# Side-chain swaps in a minibinder against a ribosomal subunit interface protein

A phenylalanine lay exposed on a strand of the target, a ribosomal subunit interface protein from candidate phyla bacteria, offering an aromatic surface in a site rich in charged side chains.

Target sequence: MKVTIKATNLDLTPEVKGAIEEKIATLDKFVSHINAPVEAFVEVAVETRHRKKGKIYYAEANIKVPGEIIRSEAREENIYKAINTVKDELQALLKKYKENQRA

Starting minibinder, 93 residues: GRERRRAAERLVRQFRRILREAAGFGGRPLPARLKREIRRLQDDINAYLRRFPGPNPDSEVLWAQYAFLFGLRHGEVRAESFDLAALDRKLAQ

In silico complex, binder last:
Amino acid sequence: MKVTIKATNLDLTPEVKGAIEEKIATLDKFVSHINAPVEAFVEVAVETRHRKKGKIYYAEANIKVPGEIIRSEAREENIYKAINTVKDELQALLKKYKENQRA
Amino acid sequence: GRERRRAAERLVRQFRRILREAAGFGGRPLPARLKREIRRLQDDINAYLRRFPGPNPDSEVLWAQYAFLFGLRHGEVRAESFDLAALDRKLAQ
């Protein structure tokens, strides 16, 4: 699928970008049956808690498939954990979407 | 239904307003206030698409708007590049 990645308050290094691309690519097998373009829009960000020290990493992905949008988001203390949580949730939702199309 | 169509029309009106305002910056960076408004509209479109799944011409129009707003908010496209005349044709009955 085509993946567009943007970052806010976070440097989107080649390492982070590659990790996101690799995780999203694992989802290709769950959309390979679709005869239409499949696009994913991924946004990652760092958020600062006003009352507590430390950073919270936000990850969000929206995948357009025929007839709907598949969305997941996560907040974790580690960017790679947030990406992985989002990927796992997207996988579950895409499996359900694929099953619903076999009518 | 009528509720689905009214919600889509409301989102399209907001999209047109945002594009016209963004065009006034002529390629300059958009102010933070406008970026927040764009993000809010993206969230509202996302909520619409999740609320009204299934084949729907309005949903395809709104997805195209979502994708454009993503690029606009991140400075990847200019507001003037969106074909508003094509949008009007797709929404005509």

All structures and outcomes here were computed, so each verdict reflects a predicted interface and not an experiment.

In the starting model, the binder's third helix covered that phenylalanine, F41, and reached target K6 and E43. Its second helix faced target E60, N62, I69 and R71, and the loop between these helices met target G67. Each trial was made on, and compared with, the best design up to that point, called the working design.

## Trial 1: L to K at position 49

Swapping L to K at position 49 reduced predicted binding. This leucine in the second helix had rested against target I69, and with lysine the binder could not be placed reliably. A charged side chain was probably a poor partner for the nonpolar isoleucine, and L49 stayed.

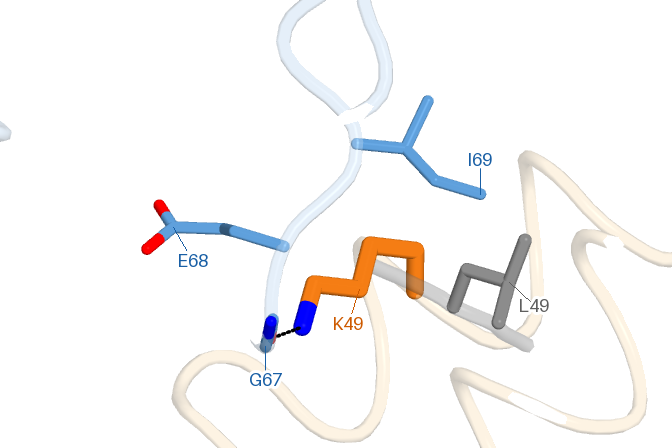
L to K at position 49, with the old side chain in gray, the new one in orange, and target G67, E68 and I69 in blue. Only one of the repeated predictions is pictured each time, with dashes for its possible hydrogen bonds; the text follows the consensus of the predictions, so the two can differ.

## Trial 2: R to Y at position 39

The modelled interaction became much weaker with R to Y at position 39. From the second helix, arginine had formed salt bridges with target E43 and E60, despite the like charge of target R71 nearby. The variant had no dependable binding arrangement, plausibly because neutral tyrosine could not balance those acids. R39 was retained.

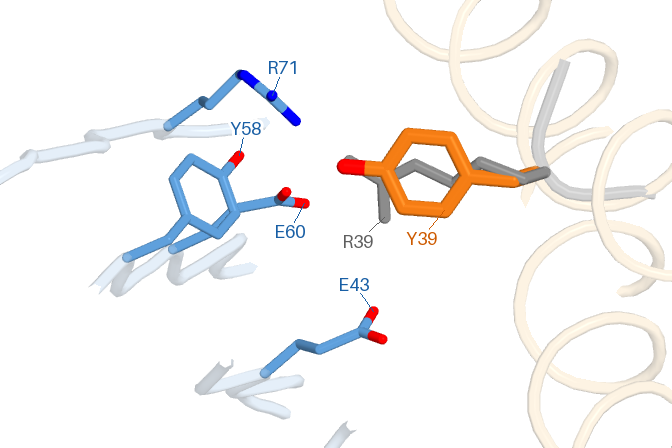
R to Y at position 39, with the variant laid onto the earlier pose beside target E43, Y58, E60 and R71.

## Trial 3: F to M at position 70

The calculation strongly disfavored F to M at position 70. This ring on the third helix had lain against target K6 and F41, and without it the binder's placement became uncertain. Since methionine is also hydrophobic, the result suggested a preference for a flat, rigid side chain. Phenylalanine was kept.

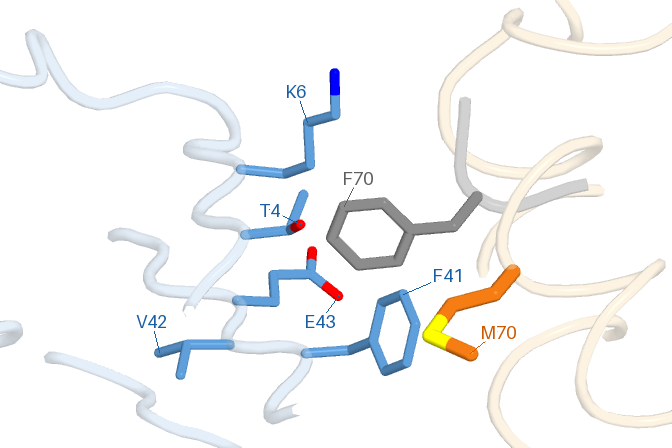
F to M at position 70, with target T4, K6, F41, V42 and E43.

## Trial 4: N to Q at position 46

Predicted binding was essentially unchanged by N to Q at position 46, in the second helix. Asparagine had hydrogen-bonded to target N62, whereas the longer glutamine leaned on target I69 and R71, and binder Y66 gained packing against N62. The new contacts may have offset the lost bond. The swap was not adopted.

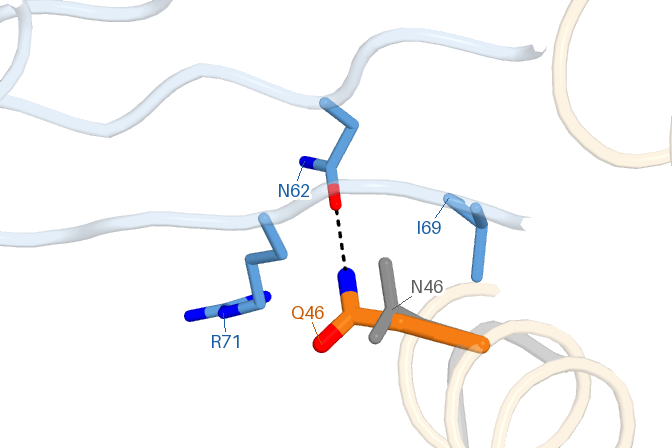
N to Q at position 46, beside target N62, I69 and R71.

## Trial 5: L to P at position 49

The variant with L to P at position 49 came out behind in the prediction. Leucine had covered target I69, but the new complex was too uncertain to assign contacts. Proline has less reach and lacks a backbone amide hydrogen, so it may have both reduced packing and disturbed the second helix. Leucine remained.

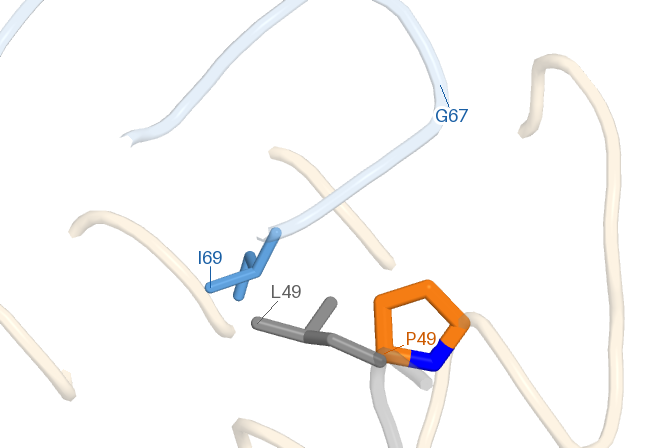
L to P at position 49, near target G67 and I69.

## Trial 6: R to Y at position 39 and G to E at position 54

Combining R to Y at position 39 with G to E at position 54 had a large negative predicted effect. R39 had paired with target E43 and E60, and loop residue G54 had shared a backbone hydrogen bond with target G67. No trustworthy arrangement emerged for the variant. The tyrosine swap had been very damaging alone, so the glutamate's own effect could not be judged. Neither was kept.

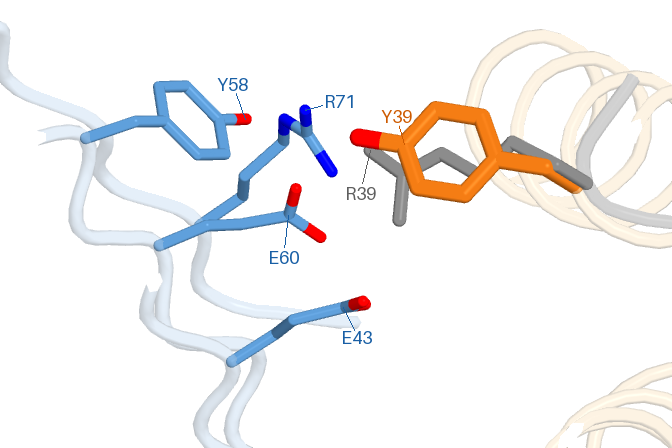
R to Y at position 39, with the variant superimposed on the earlier pose near target E43, Y58, E60 and R71.

## Trial 7: P to V at position 55

Swapping P to V at position 55 improved predicted binding. Proline in this binder loop had made no consistent contact, whereas valine settled against target P66. Its branched, nonpolar side chain probably extended the interface onto the target's loop, although a freer backbone may also have helped. V55 entered the working design.

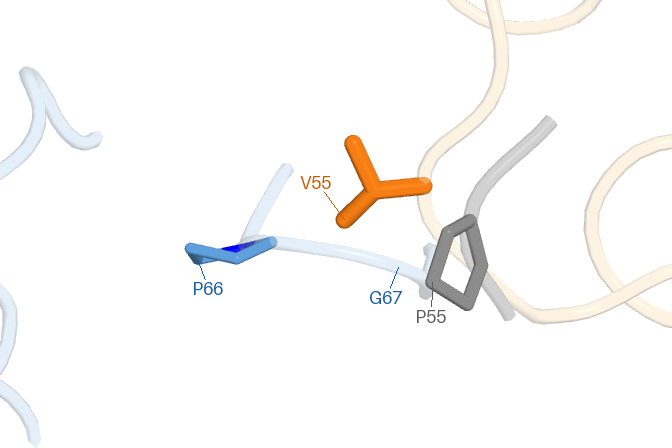
P to V at position 55, with target P66 and G67.

## Trial 8: N to R at position 46

The predicted effect of N to R at position 46 was neutral. Asparagine had hydrogen-bonded to target N62 and touched I69. Arginine gave up the bond and lay along target I69 and R71, where repulsion between the positive charges may have cancelled any benefit from added packing. The working design kept N46.

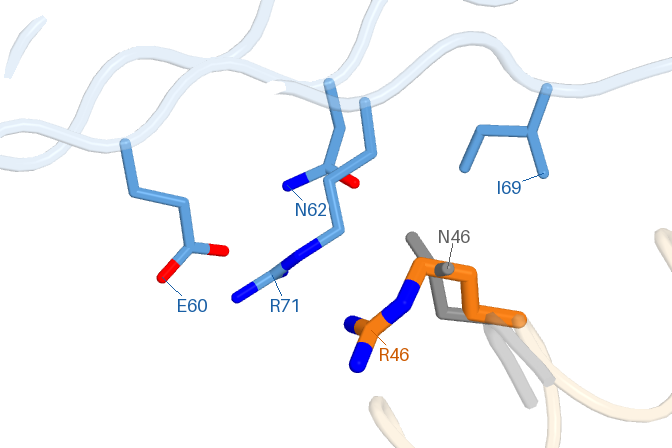
N to R at position 46, among target E60, N62, I69 and R71.

## Trial 9: Y to W at position 66

With Y to W at position 66, the modelled interaction became much stronger. Tyrosine on the third helix had touched target N62 and hydrogen-bonded to it. Tryptophan lost that bond but spanned target N62 and F41, while binder N46 gained a hydrogen bond to target R71. Covering the exposed phenylalanine with a larger ring was the likely advantage, and W66 was carried forward.

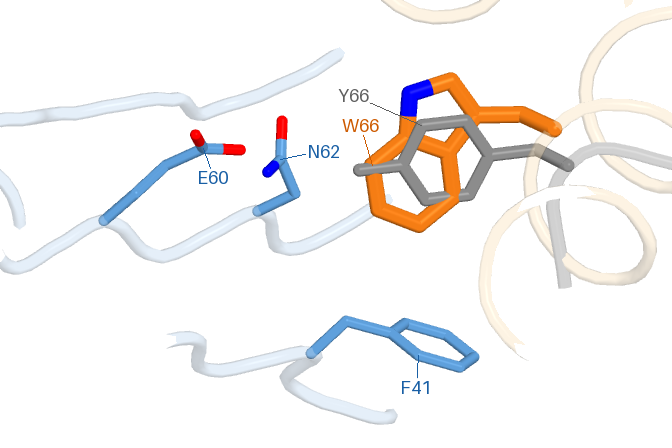
Y to W at position 66, with target F41, E60 and N62.

## Trial 10: H to E at position 74

Predicted binding fell sharply with H to E at position 74, in the third helix. Histidine had contacted target K6 and E43, hydrogen-bonding to the latter. Glutamate left E43 and formed a salt bridge with K6, but binder E76 lost its own bridge to that lysine, and positively charged binder R73 now lay against it. The new acid seemed to compete for an already paired charge while being repelled by target E43. H74 stayed.

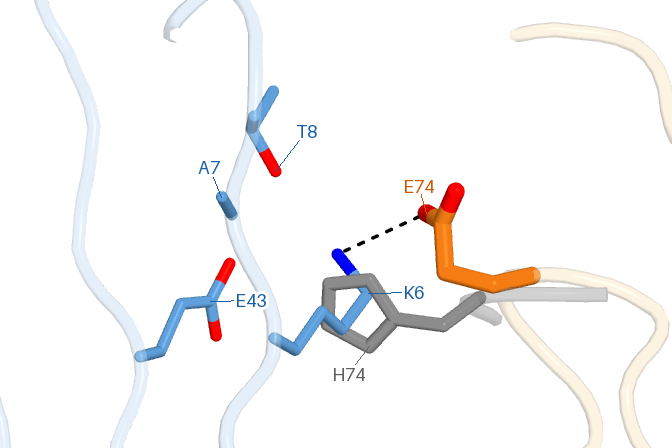
H to E at position 74, beside target K6, A7, T8 and E43.

## Trial 11: V to L at position 55 and F to T at position 70

Together, V to L at position 55 and F to T at position 70 were disfavored by the calculation. Leucine kept the contact with target P66 and added G67, while threonine still touched target K6 but no longer F41. Binder D43 also lost a salt bridge with target R71, and binder H74 its packing on target E43. Removal of the ring was a plausible cause, given trial 3, but neither swap was isolated. Both were dropped.

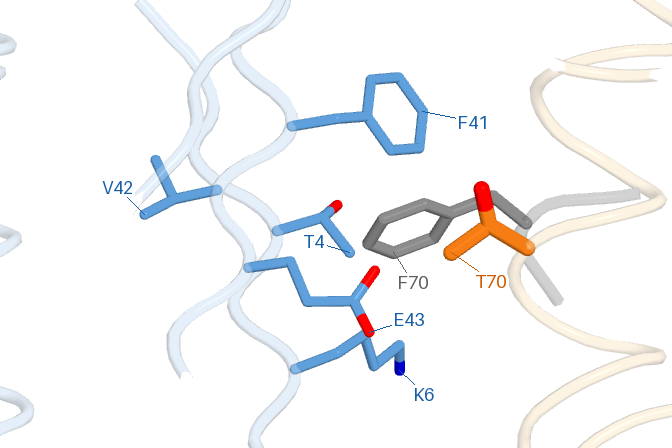
F to T at position 70, with target T4, K6, F41, V42 and E43.

## Trial 12: V to S at position 55

The modelled interaction weakened after V to S at position 55. Where valine had sat against target P66, serine only grazed P66 and G67, and binder N46 lost its hydrogen bond to target R71. A small polar group apparently offered the target's proline too little nonpolar surface, so V55 was retained.

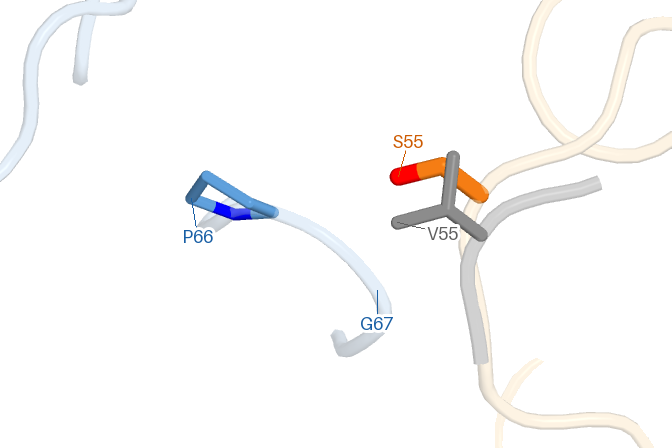
V to S at position 55, near target P66 and G67.

## Trial 13: N to D at position 46

Swapping N to D at position 46 put the variant far behind in the prediction. Asparagine had hydrogen-bonded to target N62 and R71, and aspartate made a salt bridge with R71 instead. These contacts did not explain the drop, since glutamine and arginine had abandoned N62 without penalty. A negative charge may have been unwelcome near binder D43 and target E60. The swap was discarded.

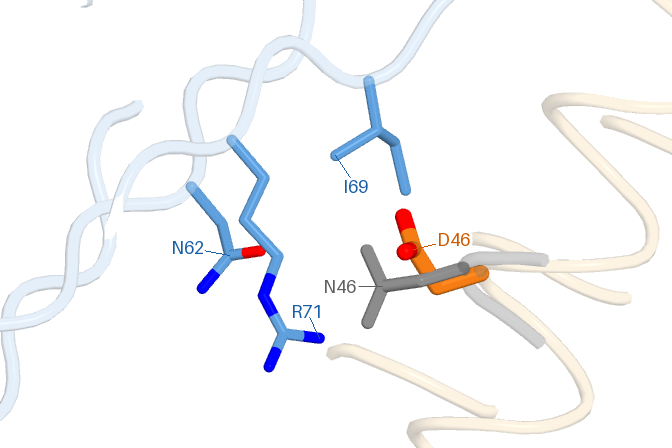
N to D at position 46, with target N62, I69 and R71.

## Trial 14: W to Q at position 66

The predicted effect of W to Q at position 66 was strongly negative. Tryptophan had covered target F41 and N62, and glutamine left the binder without a convincing placement. The order of tryptophan over tyrosine, with flexible, polar glutamine also faring poorly, suggested that broad aromatic surface mattered more here than hydrogen bonding. W66 remained.

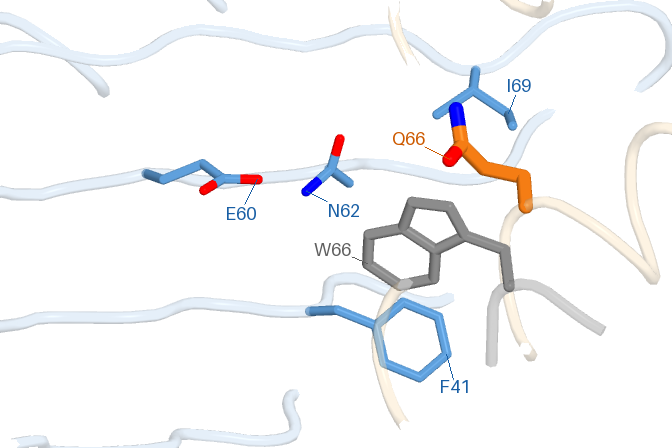
W to Q at position 66, among target F41, E60, N62 and I69.

## Trial 15: N to R at position 46 and W to L at position 63

The calculation favored N to R at position 46 combined with W to L at position 63. Arginine traded asparagine's hydrogen bonds with target N62 and R71 for a bond to the backbone of I69, lying along I69 and R71 despite the like charge. On the third helix, leucine kept tryptophan's contacts with target K64 and I69, left F41 and reached G67.

Nearby, binder W66 gained contact with target I69, and binder A67 with target K64. Binder L49 shifted from target I69 to E68, and binder G54 lost its backbone bond to target G67. The smaller leucine may have let the helices settle differently, but arginine had been tested alone only before W66 was present, so neither swap could take sole credit. Both joined the working design.

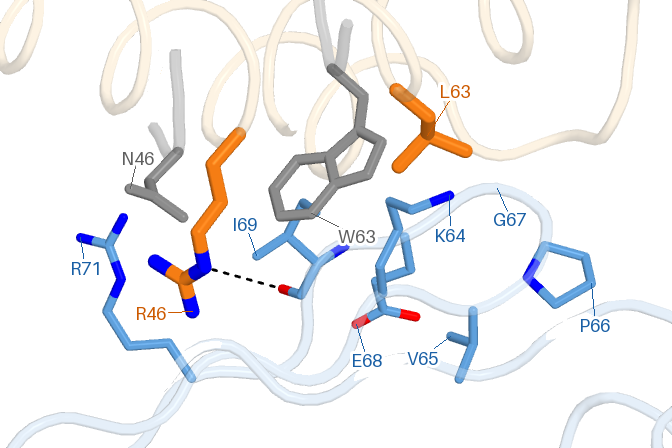
W to L at position 63 and N to R at position 46, with target K64 through I69 and R71.

## Trial 16: F to W at position 70

The variant with F to W at position 70 came out about level in the prediction. Tryptophan preserved the contacts with target K6, F41 and E43, reached T4 and hydrogen-bonded to E43, while binder A67 lost touch with target F41. The larger ring seemed to fit without net benefit, and F70 stayed.

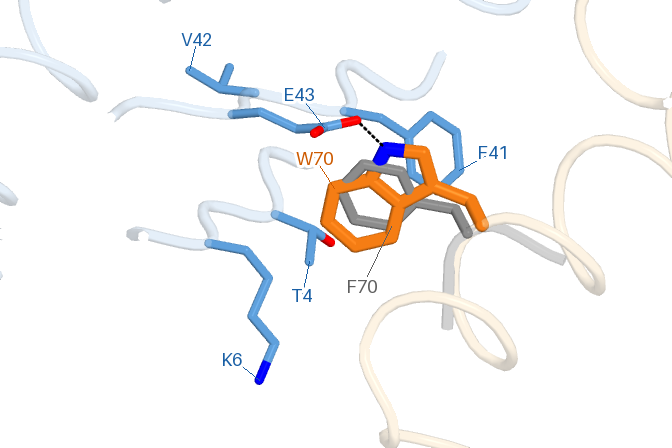
F to W at position 70, beside target T4, K6, F41, V42 and E43.

## Trial 17: F to Y at position 70

Swapping F to Y at position 70 left predicted binding about the same. Tyrosine also covered target K6, F41 and E43, adding a contact with T4 and a hydrogen bond to the backbone of V42. That bond may only have repaid the cost of taking the hydroxyl out of water. Phenylalanine was again retained.

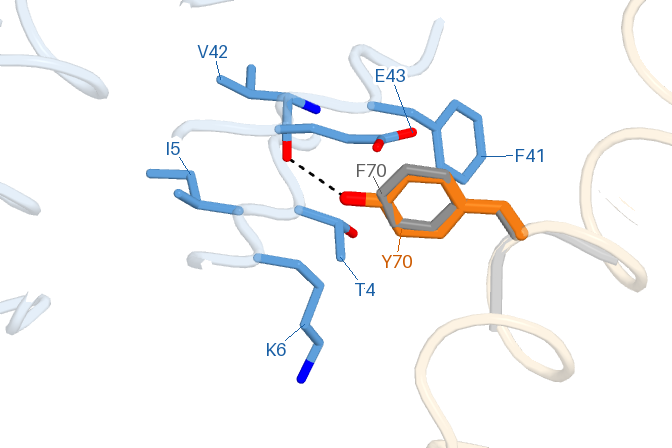
F to Y at position 70, with target T4, I5, K6, F41, V42 and E43.

## Trial 18: A to W at position 67

Predicted binding was greatly reduced by A to W at position 67. Alanine on the third helix had fitted against target F41 and K64. Tryptophan touched only F41, although binder L49 regained target I69. The bulky ring probably held the helix away from the strands where they approached closely, and A67 was kept.

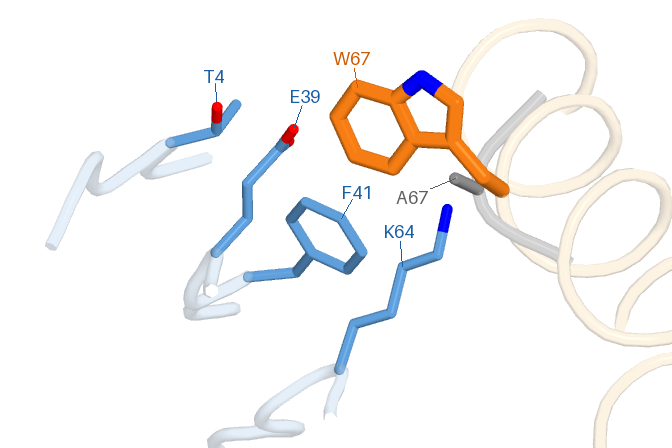
A to W at position 67, near target T4, E39, F41 and K64.

## The design with R46, V55, L63 and W66

The best design overall came from trial 15 and stood far ahead of the start in the prediction. It carried N to R at position 46, P to V at position 55, W to L at position 63 and Y to W at position 66.

Final sequence: GRERRRAAERLVRQFRRILREAAGFGGRPLPARLKREIRRLQDDIRAYLRRFPGVNPDSEVLLAQWAFLFGLRHGEVRAESFDLAALDRKLAQ

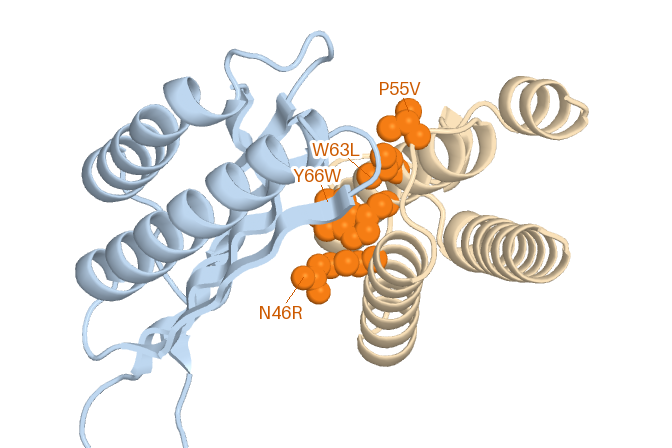
The whole final complex, with the target in pale blue, the binder in pale orange and the side chains that differ from the start as orange spheres.

Around target F41, the predictions favored tryptophan at binder position 66, a small residue at 67 and an aromatic ring at 70, where phenylalanine, tyrosine and tryptophan fared alike. Toward the target's P66 loop and the adjoining strand, they favored nonpolar binder residues V55 and L49, along with L63 and R46 as a pair. Among the charges, they favored binder R39 facing target E43 and E60, and binder H74 bonding to E43 while leaving target K6 to binder E76.

The calculations argued against acids at binder positions 46 and 74, tyrosine in place of the positive charge at 39, loss of the ring at 66 or 70, and bulk at 67. Lysine or proline at 49 and serine at 55 carried smaller but clear predicted costs.